Our target is the uncharacterized Bacillus subtilis protein YhaI: MDSMDHRIERLEYYIQLLVKTVDMDRYPFYALLIDKGLSKEEGEAVMRICDELSEELATQKAQGFVTFDKLLALFAGQLNEKLDVHETIFALYEQGLYQELMEVFIDIMKHFD

We start from this antibody Fv, numbered sequentially along each chain: VH: QVQLVQSGAEVKKPGASVKVSCKASGYTFTDSIMHWVRQAPGQGLEWIGYIIIYHDFPYYNQKFKNRVTMTRDTSTSTAYMELSRLRSEDTAVYYCARHAGPSFFVGRGFDIWGQGTTLTVSS VL: DIQMTQSPSSLSASVGDRVTITCKASQSIIFIFRNRLNWYQQKPGKAPKLLIYAASKLESGVPSRFSGSGSGTDFTLTISPVQAEDFATYYCQQSKTKPSTFGAGTKLELK

Structure prediction before any mutation:
């Protein structure tokens, strides 16, 4: 039976098998995207925000800036509404993505409750 | 041997503050997350919050947010919890507990607990 | 907040018995096919001891007579056969959402 429902059931089964073998501890950001139901386009948009802000961080550091509060504000303002700002920052950091940018964000967040 | 050793029992009056210490040994303290949990006499367990040790970054149960402060000293491998504006209902045993596993997202519970610190708040 | 409801609040058993304790979450506690459900044992005057994490995974050093099962909202801790050292209070805990919350406990007593 090659109905759409049968194909979806087979794919769901294959995903369950793969999840049993994958070490999700290594991929907390991807786990967060899956848990919150972000699409491919939405997930890629998060990465583009981080790409752009990482470039801006490098530029501002080269210009002698030592505080970066505006970058965190830009991240929070552009982040997909399905995602929590703090959860996303720690998930990216733990997965080893955008480490320099995430360390700056974590440091700034220490000044908020 | 992995161990958490807490400071001794405290007796306080309402309105005072208490600071409980939790000294870690036998593992890399800075790579860990420390939770705090309390248990009132004859009652169950209540989660107070955690601190991410490396980042000195706490998160508090909203019930305690304006009265609790969690800190740590990496040079002595010690975590601290301070509770202010004490009330009689704060009478409990306070535990520190280590987050099990390598990641906050692992969900492996608390594998090592301190022995508990008894706090009595009474007039 | 996610509420955790344990039952029974207490039960009596003899050494050698099979004991089942249940825990129900007010909403699903699955995160990416993993149940954020832990079981602890606590003896009087002692700190809790982790028995089971992720609903069914046995913590290192815990005897195989302890087992966990269930998914989503409904979970079970089974002790079979009960030993003399198993008379204690048992707690479930969810760690999917903050604040993390515990069940009210189940006291296992010698019959």
């Amino acid at each position: 039976m090659d109905s759409m429902d049968h194909r979806i059931e087979r794919l769901e089964y294959y995903i369950q098998l793969l999840v049993k073998t994958v070490d999700m501890d290594r991929y907390p950001f991807y786990a967060l995207l899956i848990d919150k139901g972000l699409s491919k386009e939405e997930g890629e948009a998060v990465m583009r925000i981080c790409d752009e802000l990482s470039e801006e961080l490098a530029t501002q550091k080269a210009q002698g800036f030592v505080t970066f509060d505006k970058l965190l504000a830009l991240f929070a303002g552009q982040l997909n509404e399905k995602l929590d700002v703090h959860e996303t920052i720690f998930a990216l950091y733990e997965q080893g993505l955008y480490q320099e940018l995430m360390e700056v964000f974590i440091d700034i967040m220490k000044h908020f409750d | 041997q992995v161990q958490l050793v807490q400071s001794g029992a405290e007796v306080k009056k309402p309105g005072a503050s208490v600071k409980v210490s939790c000294k870690a040994s036998g593992y890399t303290f800075t790579d860990s997350i420390m939770h705090w949990v309390r248990q009132a006499p004859g009652q169950g367990l209540e989660w107070i919050g955690y601190i991410i040790i490396y980042h000195d970054f706490p998160y508090y149960n909203q019930k305690f947010k304006n009265r609790v402060t969690m800190t740590r000293d990496t040079s002595t491998s010690t975590a601290y919890m301070e509770l202010s504006r004490l009330r009689s209902e704060d009478t409990a045993v306070y535990y520190c507990a280590r987050h099990a596993g390598p990641s906050f997202f692992v969900g492996r519970g608390f594998d090592i607990w301190g022995q508990g610190t008894t706090l009595t708040v009474s007039s | 907040d996610i509420q955790m409801t344990q039952s029974p609040s207490s039960l009596s058993a003899s050494v050698g018995d099979r004991v089942t304790i249940t825990c129900k979450a007010s909403q699903s506690i699955i995160f990416i096919f993993r149940n954020r459900l832990n079981w602890y044992q606590q003896k009087p005057g002692k700190a809790p001891k982790l028995l089971i994490y992720a609903a069914s995974k046995l913590e290192s050093g815990v005897p195989s007579r302890f087992s966990g099962s269930g998914s989503g909202t409904d979970f079970t801790l089974t002790i079979s056969p009960v030993q003399a050292e198993d008379f204690a209070t048992y707690y479930c805990q969810q760690s999917k959402t903050k604040p993390s919350t515990f069940g009210a406990g189940t006291k296992l007593e010698l019959k």

All structures and effects here are computed predictions, and real binding may differ.

We begin with VH Y54K, at a CDR-H2 tyrosine that only grazes target Tyr93. Set against the starting design, our first template, it shows a probable loss in predicted affinity. The lysine hydrogen-bonds to Tyr93, and VH Phe105 gains a backbone hydrogen bond to target Glu94, so the contacts don't explain the result.

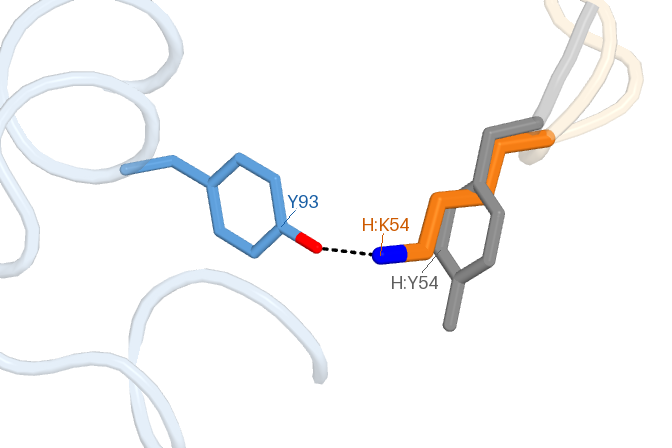
VH Y54K beside target Tyr93, with the old side chain gray, the new one orange and the target blue. In every panel, a dashed line is a polar contact in that particular model; the description keeps to bonds found in a majority of the models.

Next is VH H55F+F104L. His55 rests against target Tyr93 and Ile106 and makes a backbone hydrogen bond to Lys110, while Phe104 brushes target Glu94. Predicted affinity stays about level, and we keep the template. Phe55 retains the packing without the hydrogen bond, and Leu104 makes only light contact, suggesting that neither original side chain is essential.

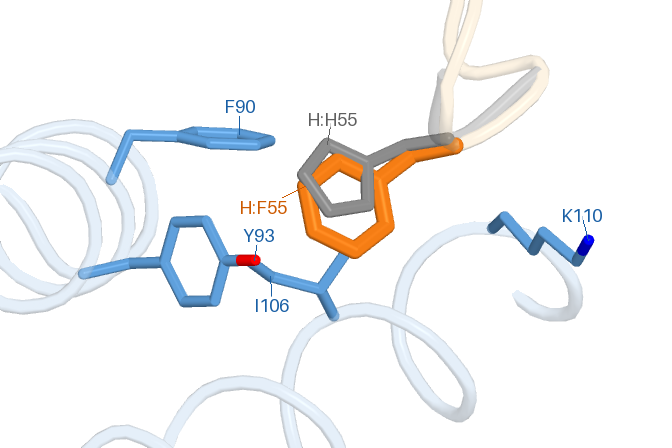
VH H55F among target Phe90, Tyr93, Ile106 and Lys110.

In CDR-H3, VH F105Y+V106K replaces a phenylalanine lying on target Pro28 and Ala91 and a valine touching target Asp25. The predicted consequence for binding is a large loss. The antibody can no longer be placed reliably. Burying a hydroxyl or a charge could be costly, but we can't separate the two mutations.

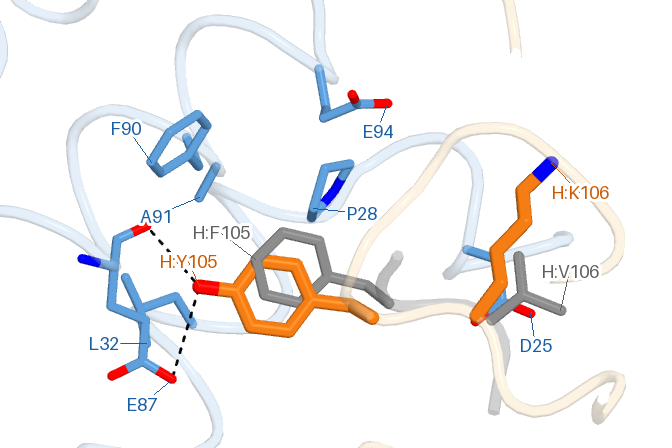
VH F105Y+V106K with target Asp25, Pro28, Ala91 and their neighbours.

VH S103I changes a serine at the fringe of target Asp25 and Glu94. This variant loses predicted affinity, although the isoleucine now packs against target Asp25 and Pro28. Perhaps a greasy, branched side chain is a poor neighbour for carboxylates that need water or hydrogen bonds.

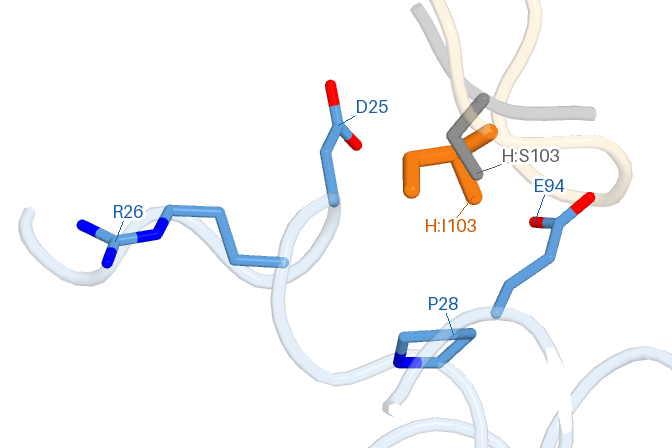
VH S103I near target Asp25, Arg26, Pro28 and Glu94.

Now take VH F57M, where the ring sits against target Phe90, Met109 and Lys110. Modelled affinity falls sharply, and no dependable bound arrangement emerges. Methionine is hydrophobic too, so this patch probably needs the flat, rigid face of an aromatic ring.

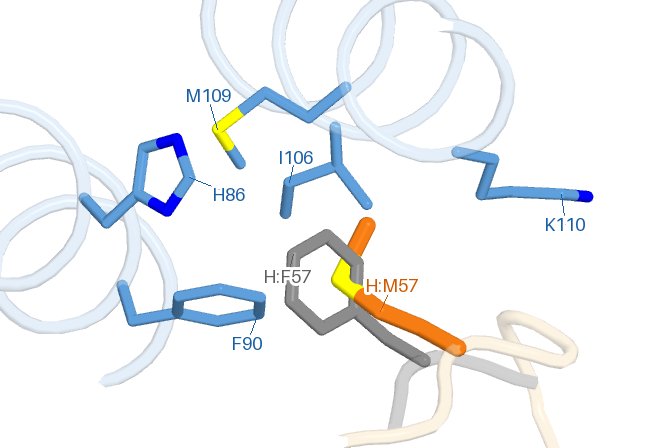
VH F57M with target His86, Phe90, Ile106, Met109 and Lys110.

VH H55V returns to the histidine on target Tyr93 and Ile106. It makes no clear difference to predicted binding. Valine keeps both contacts and the backbone bond to target Lys110, so a ring seems optional here. The template stays.

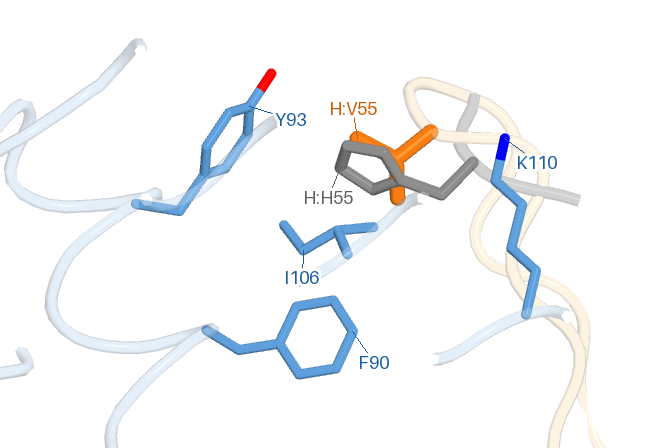
VH H55V among target Phe90, Tyr93, Ile106 and Lys110.

Over in CDR-L1, VL I32A shortens a side chain that contacts target Ala31, Ile34 and Asp35. The variant shows a large gain in predicted affinity and becomes the template. Alanine still meets Ala31 and Ile34 but no longer presses on Asp35. Isoleucine may have crowded this helix or shielded its carboxylate from water. The gain comes even though VH Phe105 loses its packing on target Pro28 and Ala91.

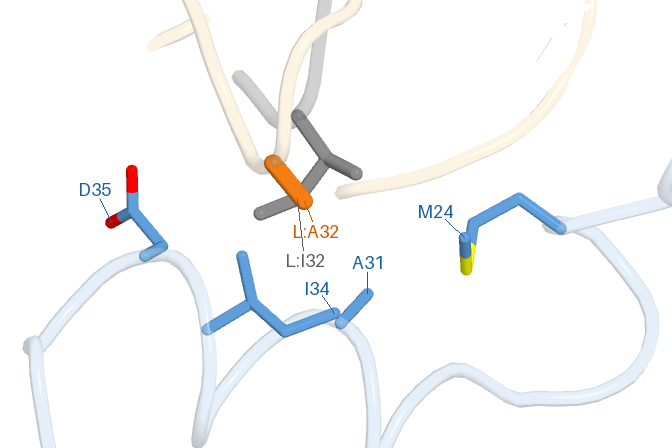
VL I32A facing target Met24, Ala31, Ile34 and Asp35.

VH F57Y+P102Y alters the ring on target Phe90, Met109 and Lys110, along with a proline touching target Asp25. Expected affinity holds roughly steady, and neither mutation is kept. Tyr57 preserves the packing and adds a hydrogen bond to target His86, while Tyr102 makes little contact. That fits our idea that VH position 57 needs a ring.

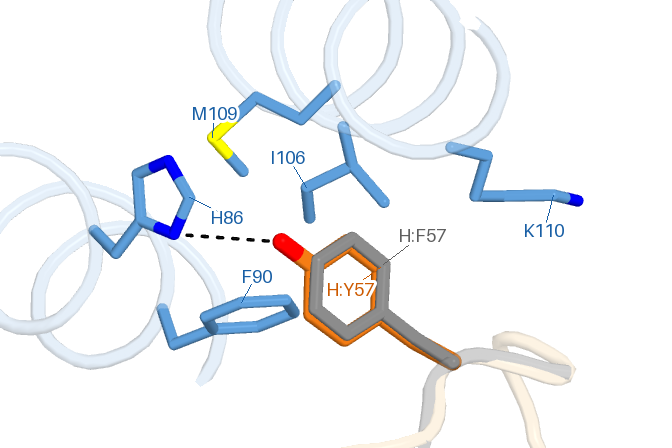
VH F57Y with target His86, Phe90, Ile106, Met109 and Lys110.

Consider VH H55F alone. In this template the histidine touches target Phe90 as well as Tyr93 and Ile106. Predicted binding is essentially unaffected, so the template stands. Phenylalanine keeps those contacts and the backbone bond to target Lys110, apparently doing the same job. New hydrogen bonds from CDR-H3 to target Glu94 bring no evident net benefit.

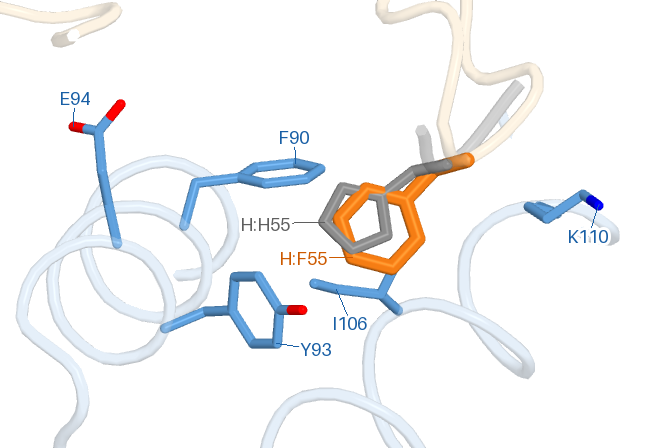
VH H55F among target Phe90, Tyr93, Glu94, Ile106 and Lys110.

VH P102Y, also alone, replaces the proline against target Asp25. We see little change in computed affinity and leave it behind. The tyrosine instead lies against target Glu94 and makes a backbone hydrogen bond to it, plausibly an even trade.

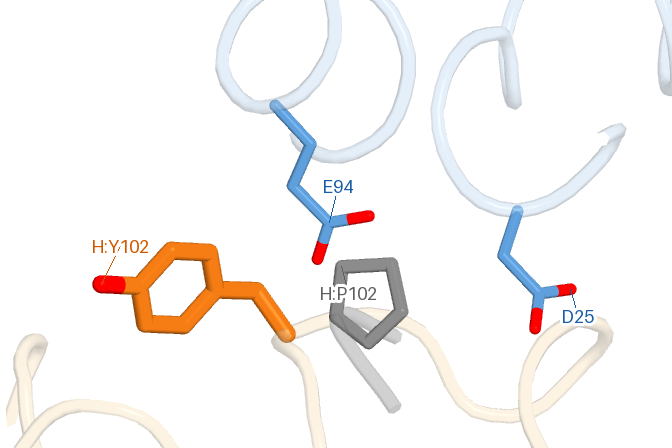
VH P102Y with target Asp25 and Glu94.

With VH H55Y, we again change the histidine on target Phe90, Tyr93 and Ile106. Predicted affinity drops far below the template's. The packing survives, but the backbone bond to target Lys110 goes. H55F+F104L lost that bond without penalty, so the likelier culprit is the hydroxyl, which may not fit here and may shift the whole antibody. New salt bridges from VL don't compensate.

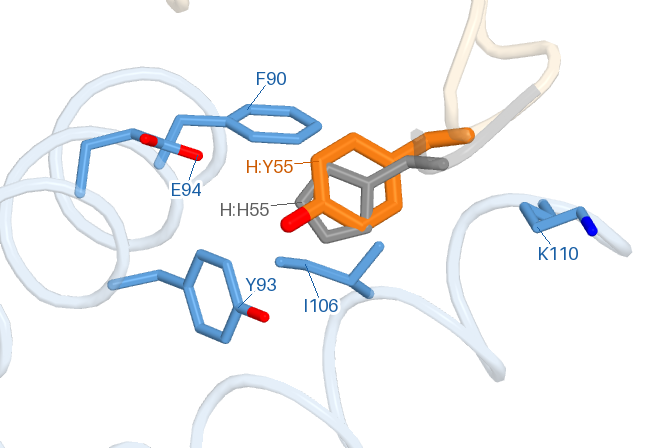
VH H55Y among target Phe90, Tyr93, Glu94, Ile106 and Lys110.

VH H55F+V106S changes that same histidine and the valine lying against target Asp25. The modelled effect on binding is a slight gain, and both mutations enter the template. Phe55 keeps the histidine's contacts, Ser106 hydrogen-bonds to Asp25, and VH Ser103 and the Phe104 backbone bond to target Glu94. Since H55F alone was neutral, serine probably tips the balance by giving the carboxylate a polar partner.

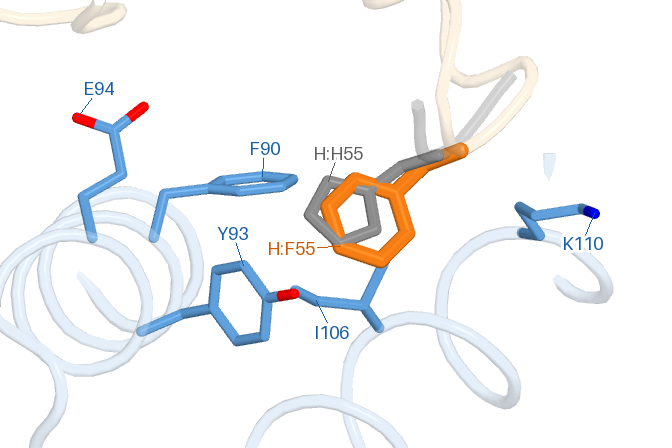
VH H55F with target Phe90, Tyr93, Glu94, Ile106 and Lys110.

Then comes VL F33L+R34Y. Phe33 covers target Ile15, Val19 and Ile34, while Arg34 touches target Val19 and hydrogen-bonds to the backbone of Val19 and Val22. Predicted affinity remains about level, and the template is unchanged. Leucine gives up Ile15, while tyrosine keeps the hydrogen bonds and reaches target Met24. The changes may offset each other, or each may matter little.

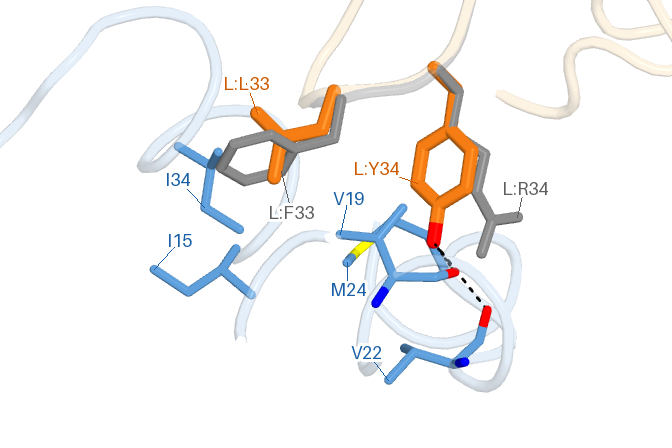
VL F33L+R34Y with target Ile15, Val19, Val22, Met24 and Ile34.

VH F104L replaces a residue that engages target Glu94 through a backbone hydrogen bond. The variant gains slightly in predicted affinity and becomes the template. Leucine makes the same bond, so the contacts offer no explanation. This mutation made no clear difference alongside H55F in the starting design, so its benefit may depend on context.

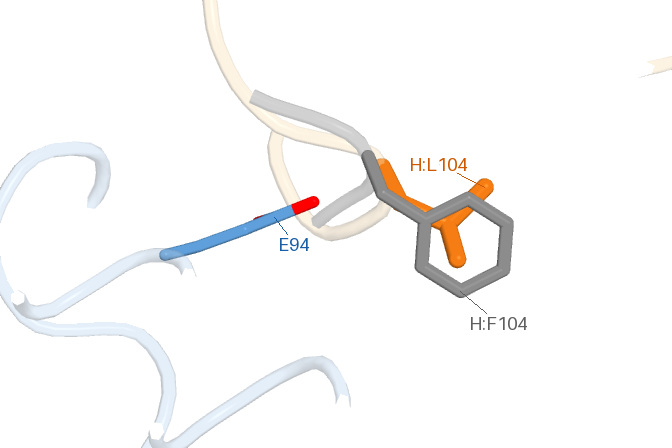
VH F104L beside target Glu94.

The best design overall, predicted to bind far better than the start, combines VL I32A with VH H55F+F104L+V106S: VH: QVQLVQSGAEVKKPGASVKVSCKASGYTFTDSIMHWVRQAPGQGLEWIGYIIIYFDFPYYNQKFKNRVTMTRDTSTSTAYMELSRLRSEDTAVYYCARHAGPSLFSGRGFDIWGQGTTLTVSS VL: DIQMTQSPSSLSASVGDRVTITCKASQSIIFAFRNRLNWYQQKPGKAPKLLIYAASKLESGVPSRFSGSGSGTDFTLTISPVQAEDFATYYCQQSKTKPSTFGAGTKLELK

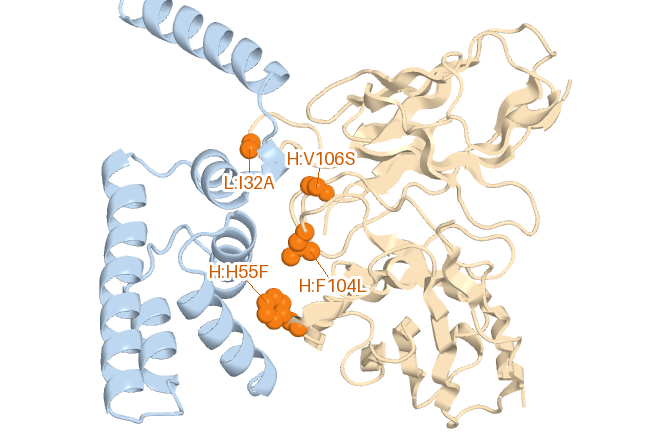
The final complex, with the target pale blue, the antibody pale orange and the side chains changed from the start as orange spheres.

So what does YhaI want from a binder? The predictions favor hydrophobic CDR-H2 packing around target Phe90, supplied by VH Ile52, Phe55 and Phe57. Position 57 appears to need an aromatic ring, while position 55 accepts histidine, valine or phenylalanine.

In CDR-H3, they favor keeping VH Phe105 against target Pro28, Phe90 and Ala91, with VH Ser103 and the Leu104 backbone bonding to target Glu94. Serine at VH 106 seems mildly helpful, although its bond to target Asp25 is not evident in the final model.

In VL, the largest predicted gain comes from a small side chain at position 32, against target Ala31 and Ile34. VL Phe31 and Phe33 pack on either side, VL Arg34 bonds to the target's backbone, and VL Lys96 forms a salt bridge with target Asp35.

The predictions argue against the bulkier isoleucine at VL 32 and, in VH, against tyrosine at 55, methionine at 57, isoleucine at 103, the F105Y+V106K pair and probably lysine at 54.